# Designing a minibinder against CtsR

The site on CtsR, a transcriptional regulator from Bacillota, poses a problem of mixed chemistry. Nonpolar side chains lie among arginines and glutamates on a largely helical surface, so a binder has to cover the greasy parts while accommodating charges of both signs. Nothing here has been assayed: all structures and effects on binding are computed.

Target sequence: MPRITNIIERFIKEMLEETENGIIEIGRNELAEQFGCAPSQINYVLTTRFTPYKGYYIESRRGGGGYIKIMKVGIEEDQDIGNLIINVIGDSITKNKAYHLIEGLREENIISKREEMLMKAAIEDTALASVTTRRNDLRADILKNMLLILIR

Starting binder, 91 residues: GLEEVIAYIFFLDYKAMKKIKSKKEKKELKKIKKKIKKFDKFLSEYVKRKENGGEVSEKEFEKFLKELISFMKKNPELYGGGLKKLKKLLK

Here is the predicted structure of the unmutated complex.
Amino acid sequence: MPRITNIIERFIKEMLEETENGIIEIGRNELAEQFGCAPSQINYVLTTRFTPYKGYYIESRRGGGGYIKIMKVGIEEDQDIGNLIINVIGDSITKNKAYHLIEGLREENIISKREEMLMKAAIEDTALASVTTRRNDLRADILKNMLLILIR
Amino acid sequence: GLEEVIAYIFFLDYKAMKKIKSKKEKKELKKIKKKIKKFDKFLSEYVKRKENGGEVSEKEFEKFLKELISFMKKNPELYGGGLKKLKKLLK
Repeated sequence: MPRITNIIERFIKEMLEETENGIIEIGRNELAEQFGCAPSQINYVLTTRFTPYKGYYIESRRGGGGYIKIMKVGIEEDQDIGNLIINVIGDSITKNKAYHLIEGLREENIISKREEMLMKAAIEDTALASVTTRRNDLRADILKNMLLILIR
Repeated sequence: GLEEVIAYIFFLDYKAMKKIKSKKEKKELKKIKKKIKKFDKFLSEYVKRKENGGEVSEKEFEKFLKELISFMKKNPELYGGGLKKLKKLLK
């Protein structure tokens, strides 16, 4: 049974595949008009199907139904590191496990000392104090996002 | 599958509309734009009926495809090699 959210996902992937640089810019209202759906359905697809740990980065601009930039993050050559991100970090990670992972990356000279310090600070409980539920889920998402940038 | 076919048609229509914007504007191009939007409207309504558990006619979809393919043949500059790929997906 066809679902509009799956069709929107396939459409966006087709557009990304056609570009040389893996970057597209498109309006949320433009997409909603073409598919005959609410802009909130576009947002749902973007937030659930085009996440950083699935290899995508989304940059949005203000203005109600504003334009979005979708980028396919190139991690093809780093499949082993991509598997590390998926398997070790997972969907949730404690502060202590995140610390050990970050320290391991420093020991292997994959990241600098300054990067290590910034990453630890960013995922610290004090940095995430405004989040009382699913804090470990947020920590995992932040850590994955930082690692995707650093591995490039 | 059906989702892949529908998504690809939406993609082809999007590209065709962008090509029209890059050409010199004439009033006859308004008819072409309107036809492309009509194809998109059919597809969105067809998907909505299927999502809501409604019965949809395979014959209605076949008629739509025949009309679309005829339009693509009459406007090859808008679709390029997209018709060939669409036919492969329909197999």

The binder meets the target mainly through its first two helices. Each step applies one or more changes to the incumbent, the best design so far, and is judged against it.

## 1. V47E

Binder V47, on helix 2, rests against target I4 and I7. The V47E form is predicted to grip the target far less tightly, and it is dropped. No reliable pose emerges, but a likely reason is the cost of burying a carboxylate against isoleucines, which cannot replace its water.

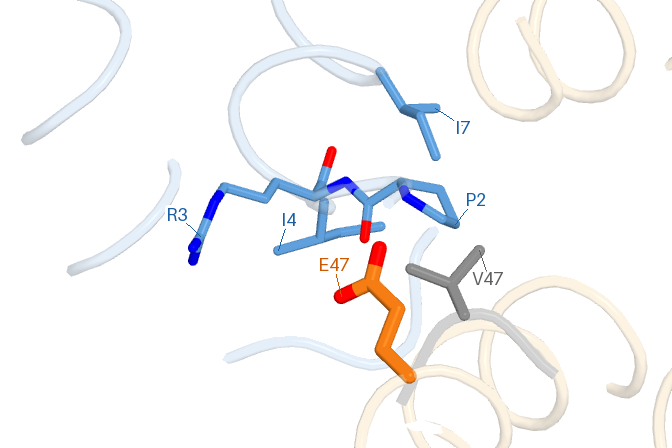
V47E laid onto the earlier design's pose near target P2, R3, I4 and I7, with the old side chain gray, the new one orange and target residues blue. These views use one predicted model apiece and draw its polar contacts as dashes; the text follows the consensus of the predictions, so the two can differ.

## 2. F10D and K48R

Binder F10, on helix 1, nestles among target I7, F11, Q34 and F35, and its backbone hydrogen-bonds to Q34. Binder K48, on helix 2, hydrogen-bonds to the backbone of target G36. Together, the changes sharply reduce predicted binding and are discarded. The model cannot place this variant with confidence. An aspartate in a largely nonpolar pocket is the likelier culprit, though K48R is not tested separately.

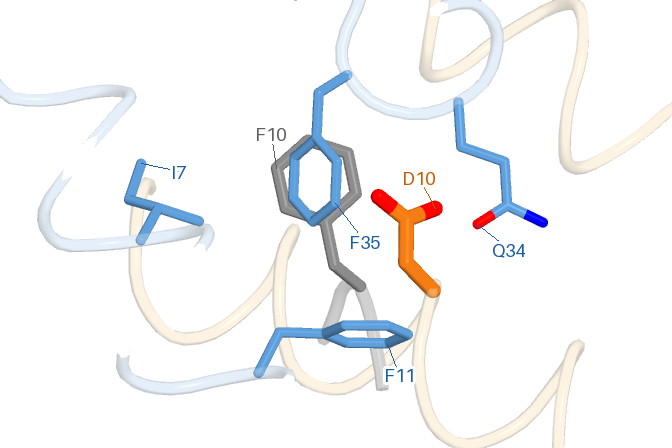
F10D with target I7, F11, Q34 and F35.

## 3. E3A and V47L

Binder E3, early in helix 1, touches target P2, N6 and I7 and hydrogen-bonds to N6 and the R3 backbone. Binder V47 covers target I4 and I7. In silico, the pair looks like a downgrade, so the incumbent stays. Binder A3 touches target P2 and R10 without those hydrogen bonds, while L47 trades target I4 for P2. Lost polar anchoring or a poorer nonpolar fit could each be responsible.

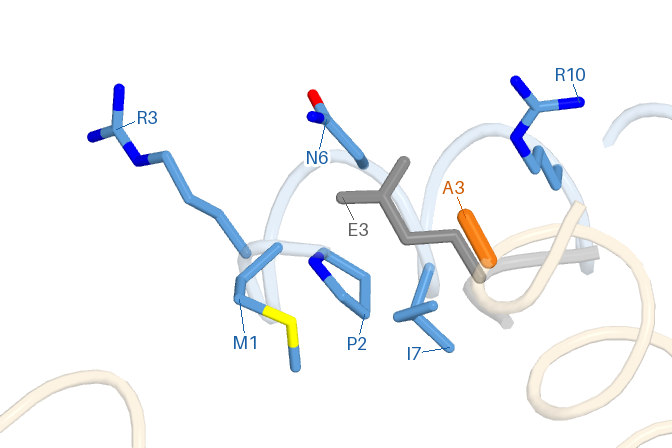
E3A with target M1, P2, R3, N6, I7 and R10.

## 4. Y8F

Binder Y8, on helix 1, leans on target E14. The variant's affinity is estimated to be close to the incumbent's, and Y8 is retained. Phenylalanine makes the same contact, suggesting that the hydroxyl contributes little.

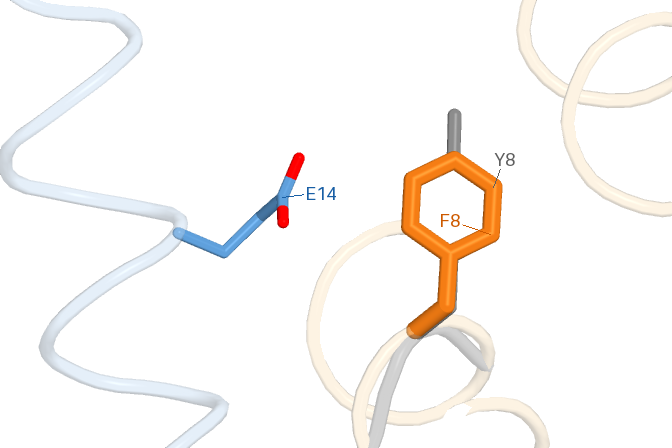
Y8F with target E14.

## 5. S44A

Binder S44, on helix 2, only grazes target F35 and G36. The predicted call is no real effect on binding, and serine stays. Alanine brushes the same residues, so either small side chain appears to fit.

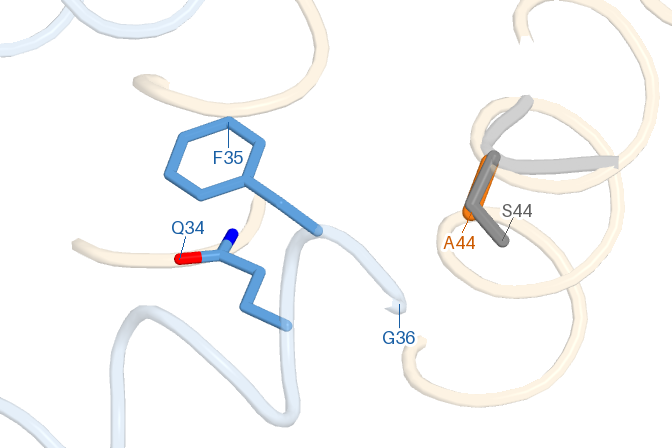
S44A with target Q34, F35 and G36.

## 6. A7L and F11E

On helix 1, binder A7 sits against target I7 and R10, and binder F11 spans target F11, E14, M15 and E18. Modelled affinity is lower than the incumbent's, and neither change is kept.

Binder L7 leaves target I7 and touches R10, F11 and E14. Binder E11 keeps some packing but brings negative charge close to target E14 and E18. Binder E3 and E4 gain salt bridges to target R10, while E3 loses its hydrogen bonds. Repulsion and displacement by the larger leucine are both plausible causes.

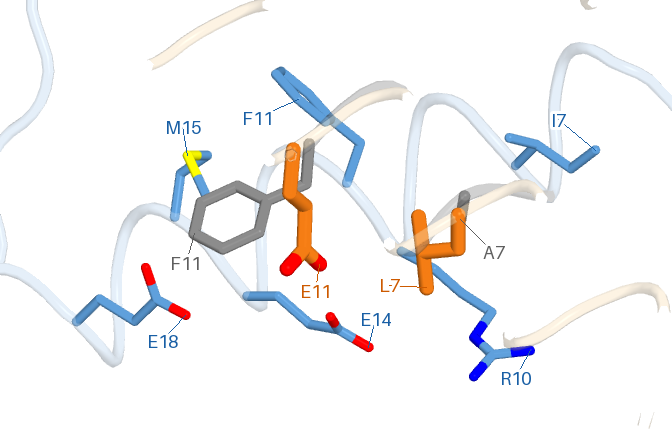
F11E and A7L with target I7, R10, F11, E14, M15 and E18.

## 7. E3Q and I6V

Binder E3 hydrogen-bonds to target R3 and N6, and binder I6, a turn further along, touches target I7. The doubly changed form is expected to hold the target far more weakly and is set aside. It has no dependable pose. Both changes are conservative, but removing a charge and trimming a nonpolar contact may together loosen this end of helix 1.

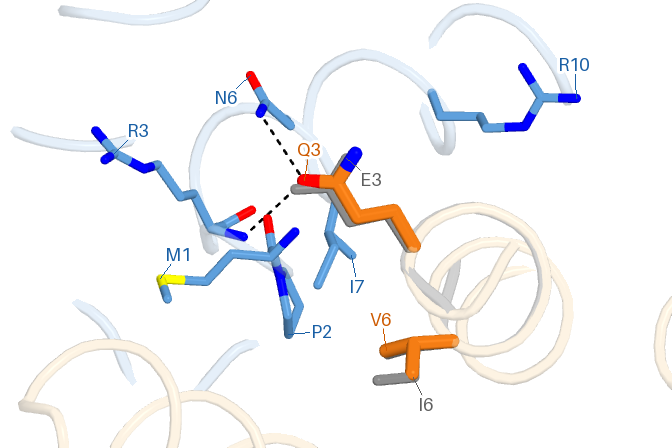
E3Q and I6V with target M1, P2, R3, N6, I7 and R10.

## 8. V56T and L68Y

Binder V56 lies in a loop and L68 in helix 3, and neither has lasting contact with the target. In this binder, the pair boosts predicted binding, and the variant becomes the incumbent. The new residues also stay off the target, so contacts do not explain the gain. An effect on the binder's own fold is possible, but neither change can be credited alone.

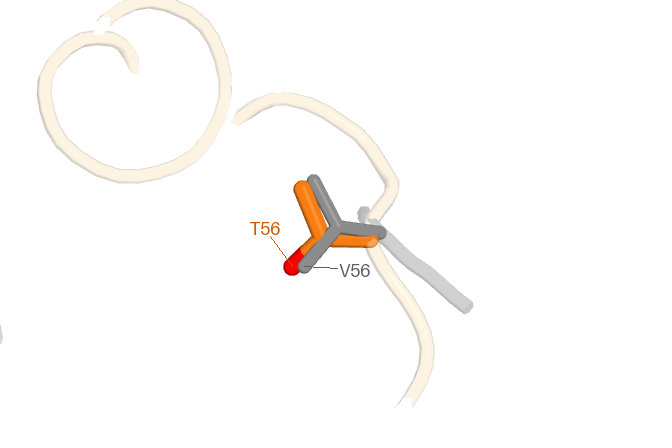
V56T, with no target residue close enough to draw.

## 9. V5I and K38E

Binder V5 on helix 1 and K38 on helix 2 make no persistent target contact. Computationally the pair looks like a wash, and it is not adopted. Neither replacement engages the target, which probably explains why the added bulk and reversed charge matter so little.

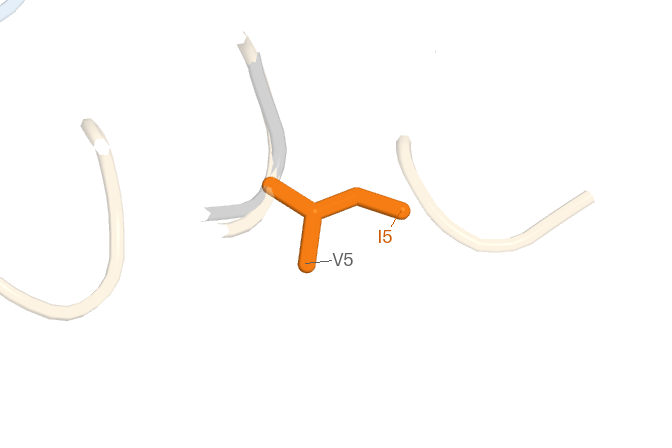
V5I, with no target residue close enough to draw.

## 10. F11Y

Binder F11 lies across target F11, E14, M15 and E18. The F11Y variant's affinity is estimated to be lower than the incumbent's, so phenylalanine remains.

Tyrosine touches the same residues, but binder K15 loses its packing and salt bridge with target E18. New links, from binder E3 to target R10 and from binder S44 to the target F35 backbone, apparently do not compensate. The hydroxyl may be awkward to accommodate between a nonpolar patch and its acidic rim.

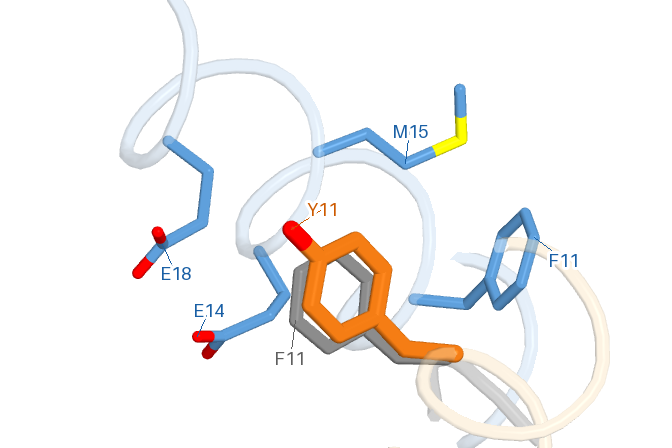
F11Y with target F11, E14, M15 and E18.

## 11. F10I and K50E

Binder F10 fills the space among target I7, F11, Q34 and F35, while binder K50 on helix 2 touches target P2. The prediction is reduced binding, and both changes are rejected.

Binder E50 still touches target P2, but I10 loses target I7 and the backbone hydrogen bond to Q34. Elsewhere, binder Y14 and S44 gain hydrogen bonds to target E30 and F35. Isoleucine may fill the pocket less well than a ring does, though the charge reversal could also contribute.

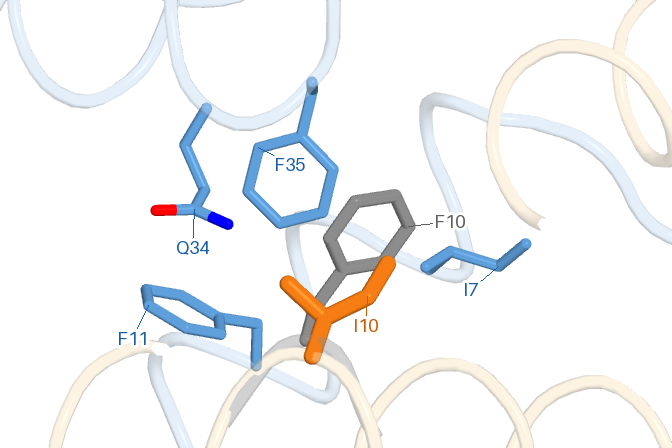
F10I with target I7, F11, Q34 and F35.

## 12. K38E

Binder K38, which has no steady partner on the target, is now changed alone. Computed affinity is similar to the incumbent's, and lysine stays. The glutamate finds no partner either, consistent with step 9 and with a position that tolerates either charge.

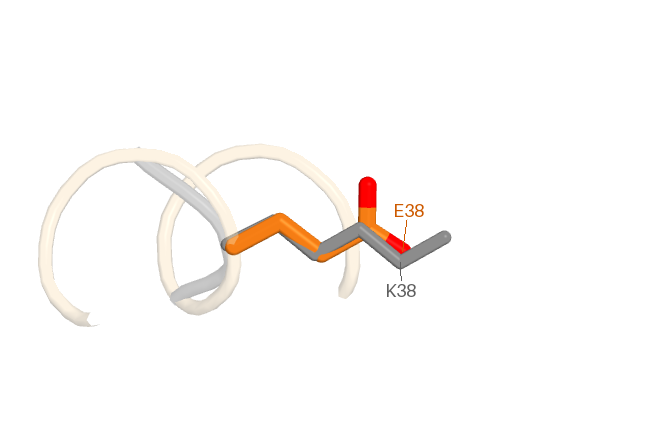
K38E, with no target residue close enough to draw.

## 13. K26S

Binder K26 sits in a loop without sustained target contact. The K26S form is predicted to grip the target more tightly and becomes the incumbent. Serine does not engage the target either, so the gain has no direct explanation at the interface. It might favor a helpful loop conformation, but that is conjecture.

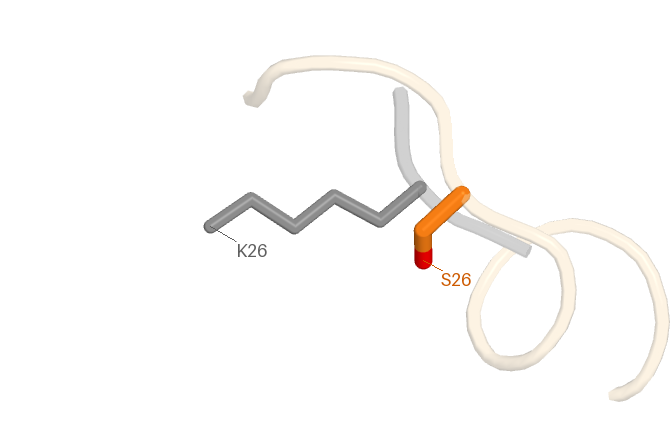
K26S, with no target residue close enough to draw.

## 14. E3K

In the present incumbent, binder E3 has a salt bridge to target R10 as well as its packing on P2, N6 and I7 and its hydrogen bonds to R3 and N6. E3K greatly reduces modelled binding and is discarded.

Lysine retains only a contact with target N6. Binder E4 also loses its salt bridge to target R10, and binder K15 no longer packs against target E18. A positive side chain probably cannot take over glutamate's role as a hydrogen-bond acceptor beside an arginine.

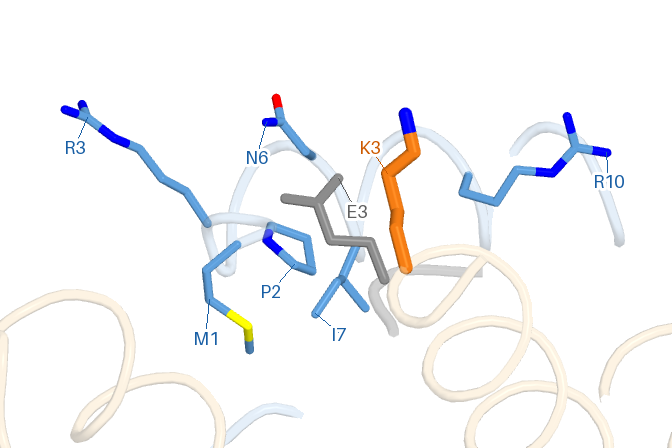
E3K with target M1, P2, R3, N6, I7 and R10.

## 15. E3W and F11K

Binder E3 holds the polar network around target R3, N6 and R10, and binder F11 covers target F11 and M15. In silico this looks like a major downgrade, and the incumbent stands. No trustworthy pose is found. Tryptophan cannot reproduce the carboxylate's bonds, and lysine puts charge on a nonpolar patch, so either could be at fault despite the target glutamates near position 11.

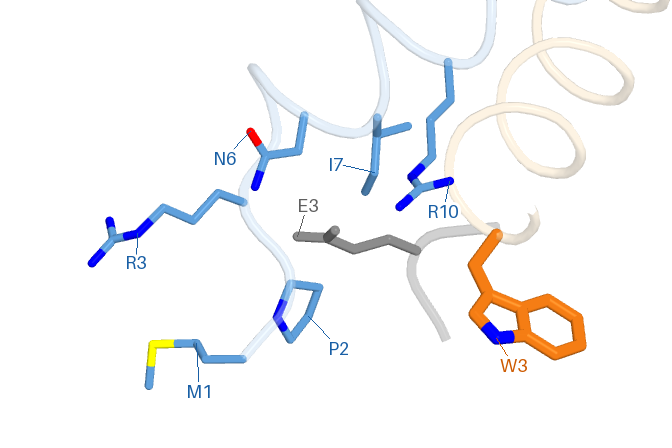
E3W laid onto the earlier design's pose, with target M1, P2, R3, N6, I7 and R10.

## 16. E4R and V47P

Binder E4 on helix 1 forms a salt bridge with target R10, and binder V47 contacts target I4 and I7. Estimated affinity falls far below the incumbent's, so neither change is carried forward.

Binder R4 now sets a positive charge beside target R10, and P47 leaves the isoleucines for target P2. Binder K48 loses its hydrogen bond to target G36, and binder E51 loses its packing on target R3. Both charge repulsion and a proline distorting helix 2 could account for the loss.

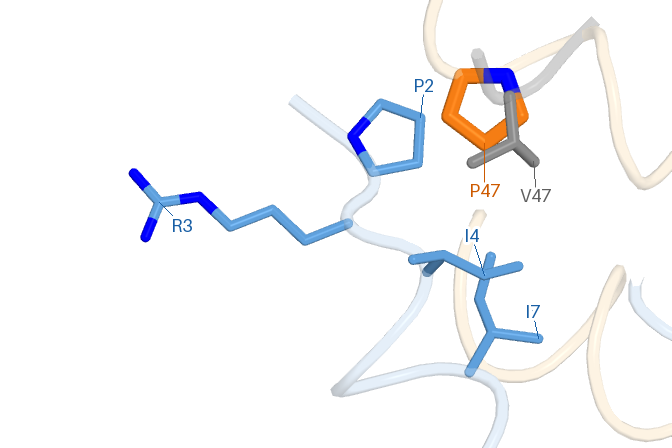
V47P with target P2, R3, I4 and I7.

## 17. G54L

Binder G54 is a loop residue with no regular target contact. The predicted call is essentially unchanged binding, and glycine is kept. Leucine makes no lasting contact either, so the loop seems to accept the bulk without benefit.

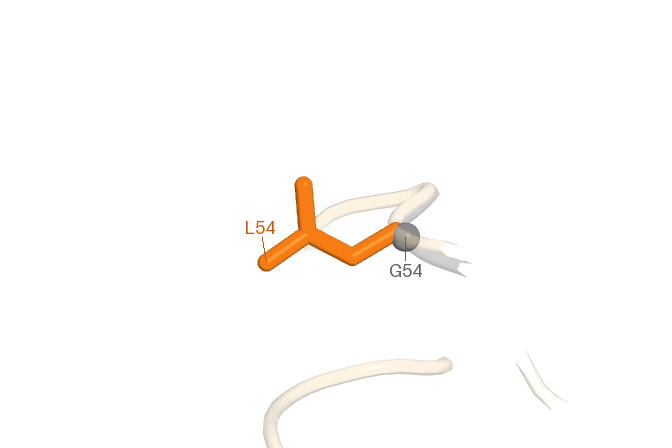
G54L, with no target residue close enough to draw.

## The resulting design

The best design is the incumbent from step 13, carrying K26S, V56T and L68Y. It is predicted to bind far better than the start, with a confidently modelled interface, although none of the changed residues steadily touches the target.

Final sequence: GLEEVIAYIFFLDYKAMKKIKSKKESKELKKIKKKIKKFDKFLSEYVKRKENGGETSEKEFEKFLKEYISFMKKNPELYGGGLKKLKKLLK

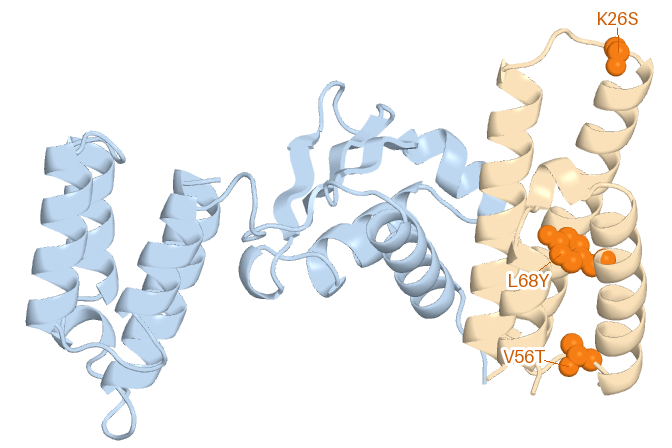
The whole final complex, with the target pale blue, the binder pale orange and side chains that differ from the start as orange spheres.

## What this target wants

The predictions favor a nonpolar center: binder F10 and F11 against the patch formed by target I7, F11, M15 and F35, and binder V47 against target I4 and I7. Binder I6, A7 and Y14 extend this packing. The clearest evidence is at binder position 11, where even tyrosine does worse, and position 47, where glutamate does far worse. The case for F10 and a small residue at 7 rests on paired changes.

At the rim, the predictions favor complementary charge. Binder E3 and E4 face target R10, with E3 also hydrogen-bonding to R3 and N6, and every variant that replaces E3 fares worse. Binder K15, K18 and K85 pair with target E18, E30 and E14, although their importance is untested.

The models argue against charge in the nonpolar center, positive residues near target R10 and, less certainly, proline in helix 2. Binder positions 8, 38, 44 and 54 tolerate the replacements tried. The predicted gains come from outside the contact surface, which favors keeping the interface side chains while exploring the scaffold around them.